Tuning a minibinder against a DUF1572 protein

The binder covers a patch made mainly of a loop and the face of a neighbouring helix on its target, a DUF1572 domain-containing protein from Chitinophagaceae. The structures here are computer models, so every effect on binding is predicted rather than measured.

Target sequence: MSTEQLYLDSIRRQFNAYKTLGDHCLQQLTEEEINRSPASGSNSIAIIVQHMHGNLMSRFTNFLTEDGEKPWRQRDLEFTAARLLQPADLLQLWNEGWACLFTTLDSLQPTDLTKTVTIRTEPHAALDAINRQLAHHSSHVGQIILLTKMYKAENWQSLSIPRGQSRSFNEKMGQKT

Starting binder, 77 residues: GEKELEKYLDKLIKDYRKANKSDVKLSDEIKKLILKLMKLFNDDDVDFKAAIKGDPEDVAKAKIFLALAIGALTGDN

The predicted pose of the binder on its target:
């Protein structure tokens, strides 16, 4: 097995682990919580997911053949709350972005990893472009987890689960990758 | 206890600015939210007591925690 194939297997597992952590957060959040701005000028979870979706679609659509910053990407609109999203709409964006990534990873051959791709005309090895995406999206998943824990602590009362049965942040962050 | 975490937060913010060559200014509102997050995450994912004592693994986790909190609360992407 080539180092390149080991990398592809490993990076797929890493991305899937972060998607799974985000799945658990999004499945428990209310419409109000996904659209809440935690502080003046900060992004809601809905905005973070909109940004992740736009980024994933831009980078991974035709990953080997097109610049990673697509001319159709409307990055500024990713950071607007012009419409309040419903949880189902948010999950649709979430799943669509990740599906674009995983379809791309599943289509890659080991020899593709050393090919050159561009992002805003800057050249990158395909492997490096993928690594940058892991760093980017793992950071945003971490932000979603932090906000989810903050919001659920504020609304803890009648939704409390005994400590031994909780879906605590430790259990989610302790997931092996 | 809580004053110890607040003092440590000030140290973490200073270290973050230096490491990222950043002049980020955190309002009192944002600092209070970060402190609340520190209390929520203490003993679960980050042992801030160990980090204050300088345990390298826990210092690294505390720095990652702060970077994530700043990104979440300031809209830095």
């Amino acid at each position: 097995m080539s180092t390149e194939q080991l990398y592809l297997d490993s990076i797929r597992r890493q991305f899937n682990a972060y998607k799974t952590l985000g799945d658990h957060c999004l499945q428990q959040l209310t419409e109000e919580e996904i659209n809440r701005s935690p502080a003046s000028g900060s992004n809601s979870i809905a905005i973070i997911v909109q940004h992740m979706h736009g980024n994933l679609m831009s980078r991974f659509t035709n990953f080997l053949t097109e610049d990673g910053e697509k001319p159709w990407r409307q990055r500024d609109l990713e950071f607007t709350a012009a419409r309040l999203l419903q949880p189902a709409d948010l999950l649709q964006l979430w799943n669509e972005g990740w599906a674009c990534l995983f379809t791309t990873l599943d289509s890659l051959q080991p020899t593709d990893l050393t090919k050159t791709v561009t992002i805003r005309t800057e050249p990158h090895a395909a492997l490096d472009a993928i690594n940058r995406q892991l760093a980017h999206h793992s950071s945003h998943v971490g932000q979603i987890i932090l906000l989810t824990k903050m919001y659920k602590a504020e609304n803890w009362q009648s939704l409390s689960i005994p400590r031994g049965q909780s879906r605590s942040f430790n259990e989610k962050m302790g997931q092996k990758t | 206890g809580e004053k110890e975490l607040e003092k440590y937060l000030d140290k973490l913010i200073k270290d973050y600015r230096k490491a990222n060559k950043s002049d980020v200014k955190l309002s009192d509102e944002i600092k209070k939210l970060i402190l609340k997050l520190m209390k929520l995450f203490n003993d679960d994912d980050v042992d801030f007591k160990a980090a204050i004592k300088g345990d390298p693994e826990d210092v690294a986790k505390a720095k990652i925690f702060l970077a994530l909190a700043i990104g979440a609360l300031t809209g830095d992407n």

The target's loop runs from P38 to N43, and the helix presents S139, G142, Q143, L146, L147, K149 and M150. The binder faces them with its second and fourth helices and nearby loops. Each round mutates the reference, meaning the best binder so far.

Round 1. What does A72E do, given that this alanine in the binder's fourth helix rests against target Q143 and L147?

Prediction: A large loss, and the binder can no longer be placed reliably. Glutamate probably brings too much length and charge to a close fit beside a leucine. The starting design remains the reference.

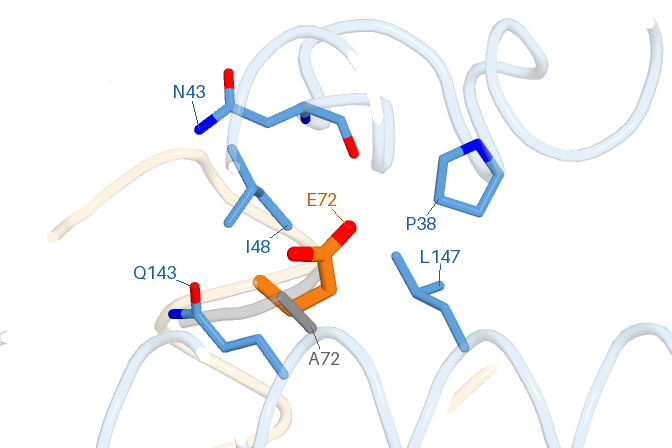
A72E near target P38, N43, I48, Q143 and L147, with the old side chain in gray, the new one in orange and target residues in blue. Here and below, any dashes link polar atoms that lie close in one sampled model; the description keeps to bonds found in a majority of the models.

Round 2. What about E29D/G75S? Binder E29, in the second helix, grazes target A39 and S40, while loop residue G75 brushes target G41, S42 and N43.

Prediction: The pair scores below the reference and is dropped. Its position on the target is uncertain. Aspartate shortens one side chain and serine restricts a flexible backbone, but either change could be responsible.

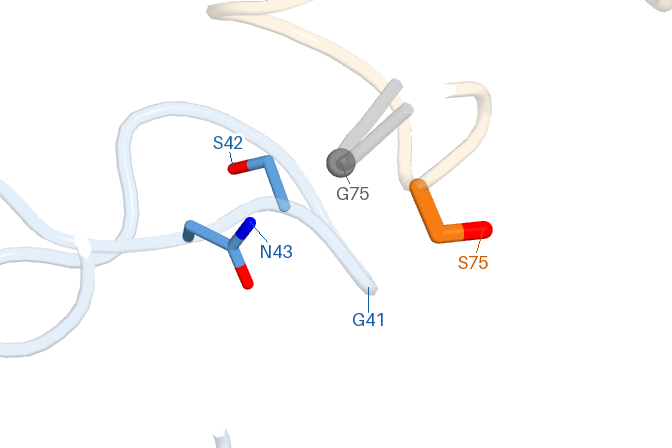
G75S beside target G41, S42 and N43.

Round 3. Binder L68, in the fourth helix, lies against target S139 and G142. How does L68G fare?

Prediction: Computed binding goes down sharply, with no dependable binding arrangement, so leucine stays. These small target residues leave a hollow that leucine likely fills. Glycine would empty it and may also loosen the binder's helix.

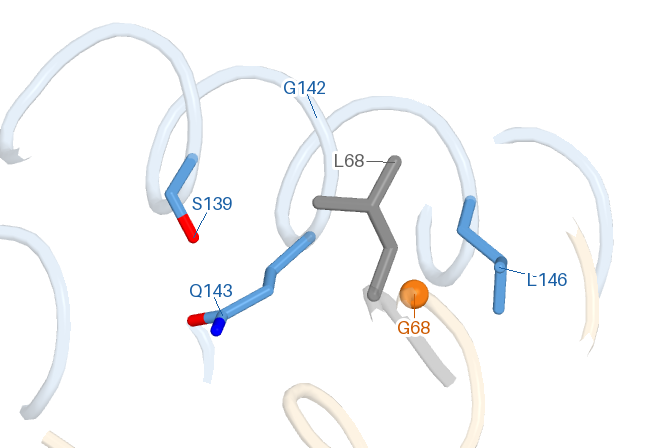
L68G with target S139, G142, Q143 and L146.

Round 4. What follows from L33N, where the leucine in the binder's second helix only skims target P38 and A39?

Prediction: The modelled interaction gets much weaker, and the mutation is discarded. No clear placement emerges. The light contact hardly explains so large a loss, though polar asparagine suits proline and alanine poorly and is a weak helix former.

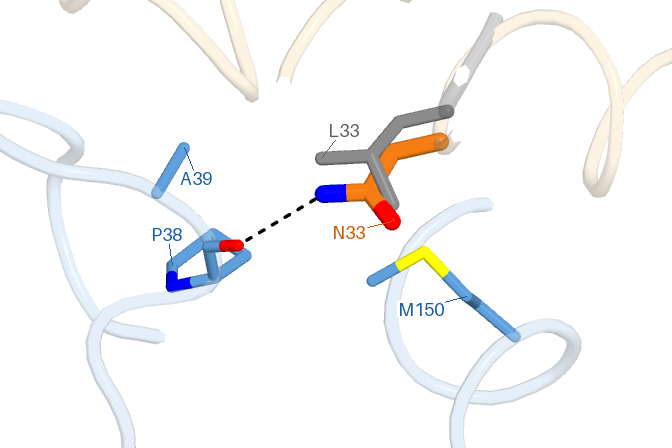
L33N near target P38, A39 and M150.

Round 5. Binder D76 sits in a loop without lasting contact with the target. What does D76N do?

Prediction: Essentially no change, and the reference stands. Asparagine also stays clear of the target, suggesting that the negative charge matters little here.

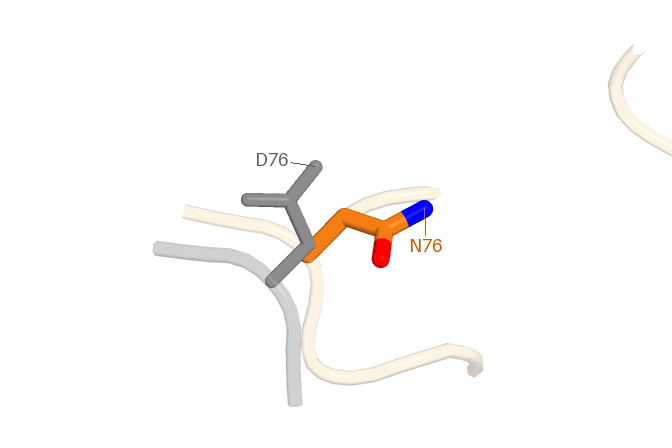
D76N, with no target residue near enough to draw.

Round 6. How does L40I/D76E compare? Binder L40, in the second helix, makes a backbone hydrogen bond to target K149 and leans on M150 and A153, while D76 has no regular partner.

Prediction: Predicted binding is stronger, and the double mutant becomes the reference. I40 keeps the packing with target M150 and A153 but loses the hydrogen bond, and E76 still makes no consistent contact. Elsewhere, binder E29 settles against target A39 and binder K36 against target E154. Isoleucine's branching may seat the helix better, although neither mutation is tested alone.

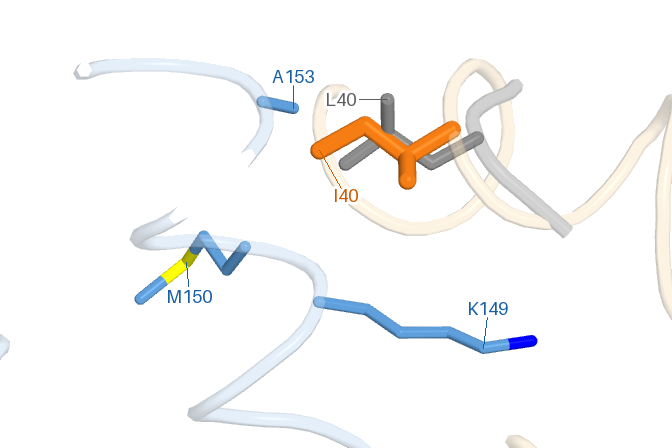
L40I beside target K149, M150 and A153.

Round 7. What is the effect of I70V, at a position in the binder's fourth helix with no persistent target contact?

Prediction: It scores below the reference, so isoleucine stays. Valine makes no regular contact either, leaving the result unexplained by the interface. The missing methyl group may matter to the binder's own packing.

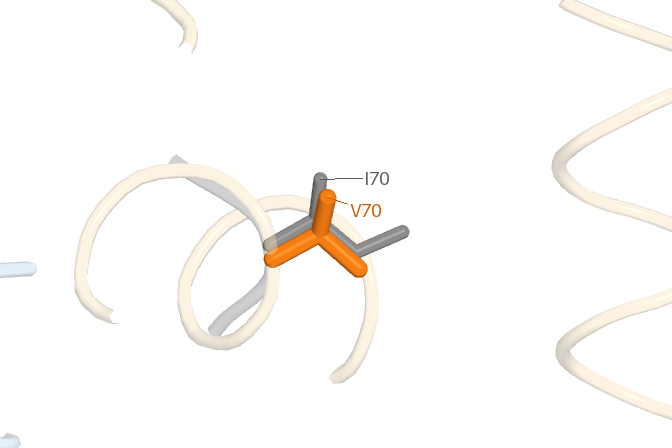
I70V, with no target residue within drawing range.

Round 8. Binder I40 now sits against target M150 and A153. What happens with I40V?

Prediction: A large loss, and I40 is retained. Valine touches target K149 instead, and binder K36 loses both its packing and its salt bridge with target E154. Leucine and isoleucine each reach M150 and A153, so valine is probably too short to hold this end of the helix in place.

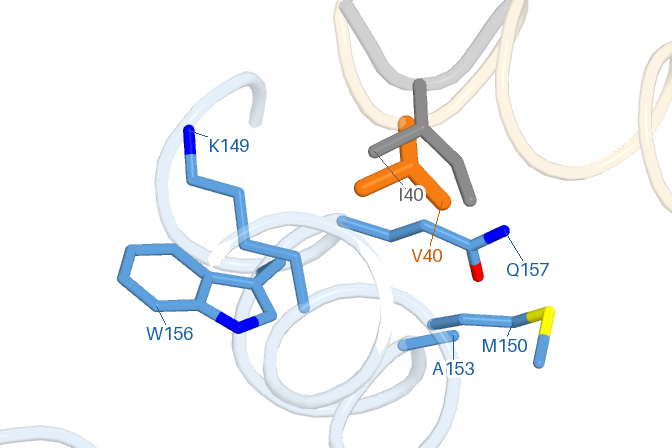
I40V among target K149, M150, A153, W156 and Q157.

Round 9. In the current reference, binder L33 rests on target A39. What does L33K bring?

Prediction: Computed binding goes down, and the reference is unchanged. Lysine forms a hydrogen bond to the backbone of target P38, but packing disappears between binder E29 and target A39, binder K36 and target E154, and binder I40 and target M150. The new bond seems to come at the cost of the fit along the helix.

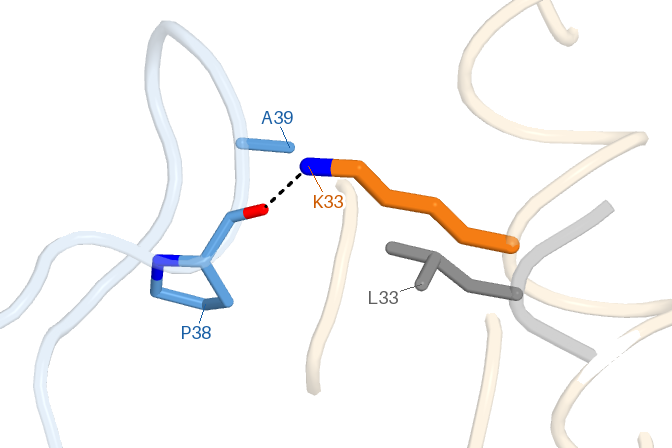
L33K next to target P38 and A39.

Round 10. And L33Q, replacing the same binder leucine against target A39?

Prediction: Predicted binding is far weaker, the docking becomes uncertain, and leucine is kept. Asparagine, lysine and glutamine all fall short, which suggests a preference for a nonpolar side chain. Lysine may lose least because its long hydrocarbon stem partly stands in for leucine.

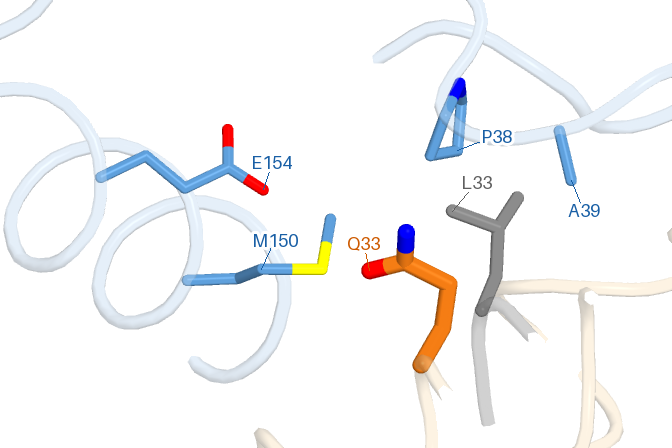
L33Q near target P38, A39, M150 and E154.

Round 11. Binder F41, in the second helix, presses against target L146 and K149. How does F41M turn out?

Prediction: The modelled interaction gets stronger, and M41 joins the reference. Methionine keeps the contact with target L146 and gives up K149. A flexible nonpolar chain may fit here more easily than a rigid ring, though the contacts alone do not account for the gain.

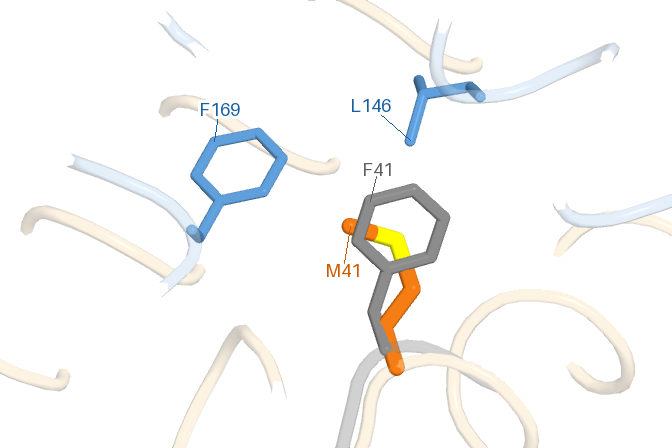
F41M with target L146 and F169, the old binder superimposed on the new pose.

Round 12. What about D44E, at a binder loop residue that has no stable target partner?

Prediction: It scores about level with the reference and is not adopted. The longer glutamate just reaches target K149, S168 and F169, apparently too loosely to help.

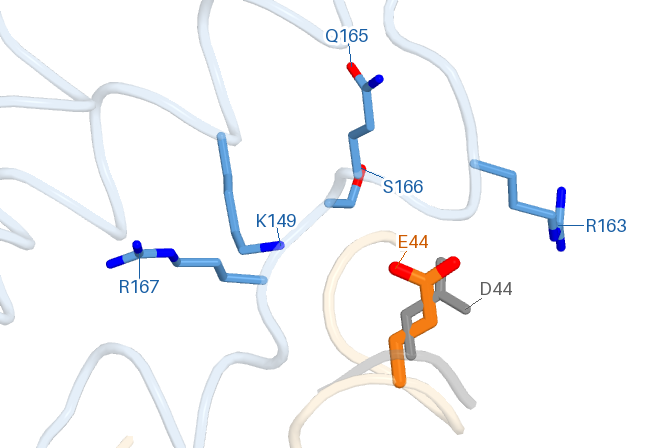
D44E near target K149, R163, Q165, S166 and R167.

Round 13. Binder L73, in the fourth helix, lies on target P38. What does L73P do?

Prediction: Computed binding drops steeply, with no trustworthy model of the complex, and L73 remains. Proline lacks both leucine's reach and the backbone NH used in a helix, so it probably disturbs the contact and the local fold.

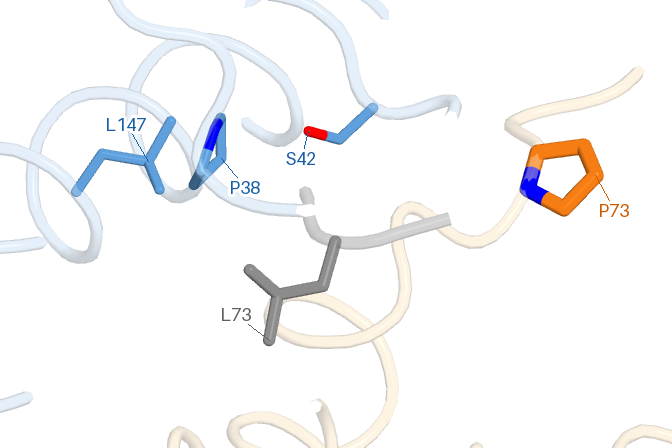
L73P near target P38, S42 and L147, the variant superimposed on the earlier design's pose.

Round 14. How does V46P/L73I fare, when binder loop residue V46 has no sustained target contact and L73 meets target P38?

Prediction: The pair scores far below the reference and is set aside. The binder finds no well-defined position. Proline could distort the loop, or isoleucine could fit P38 poorly, and the two effects cannot be separated.

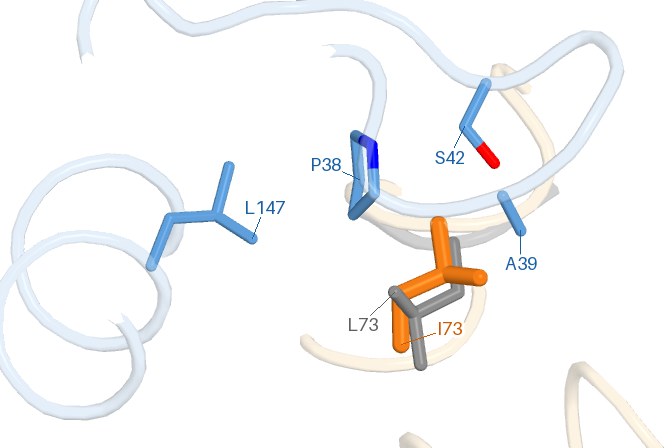
L73I near target P38, A39, S42 and L147.

Round 15. Binder A72 still rests against target Q143 and L147. What comes of A72V?

Prediction: A gain, and this design becomes the reference. Valine keeps those contacts, adds packing with target N43 and forms a hydrogen bond with N43, backbone to backbone. Binder L33 now packs against target P38, and binder L68 gains packing and a backbone hydrogen bond with target Q143. Unlike glutamate, valine likely fills the spare room without burying a charge.

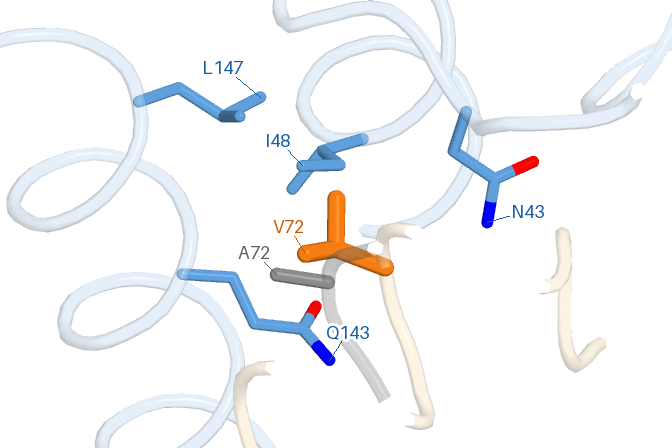
A72V with target N43, I48, Q143 and L147.

The best design overall carries L40I/F41M/A72V/D76E. Its predicted binding is far stronger than that of the start, and its interface is modelled with confidence.

Final binder: GEKELEKYLDKLIKDYRKANKSDVKLSDEIKKLILKLMKIMNDDDVDFKAAIKGDPEDVAKAKIFLALAIGVLTGEN

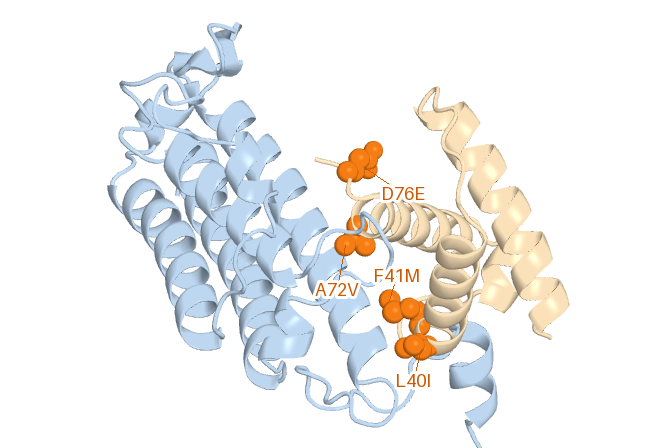
The whole final complex, with the target in pale blue, the binder in pale orange and side chains that differ from the start as orange spheres.

What does this target want from a binder?

The predictions favor closely fitted nonpolar side chains. Along the target helix, binder L37 and I40 cover M150, binder M41 and F65 cover L146, and binder L68 lies over S139, G142 and Q143. Position 40 appears to need more reach than valine offers, while position 41 does better with methionine than phenylalanine.

At the target loop, the models favor leucine at binder positions 33 and 73, both against P38, and a compact valine at 72, between target N43, Q143 and L147. Backbone hydrogen bonds from binder L68, V72, L73 and E76 accompany this packing. Around it, binder D45 forms a salt bridge with target K149, binder E29 touches target A39 and binder N77 touches target F79, though none of these is tested alone.

The predictions argue against polar residues at binder position 33, glutamate at 72, glycine at 68, proline at 73 and trimming isoleucine to valine at 40 or 70. Conservative swaps at loop positions 44 and 76, when made alone, leave computed binding about the same.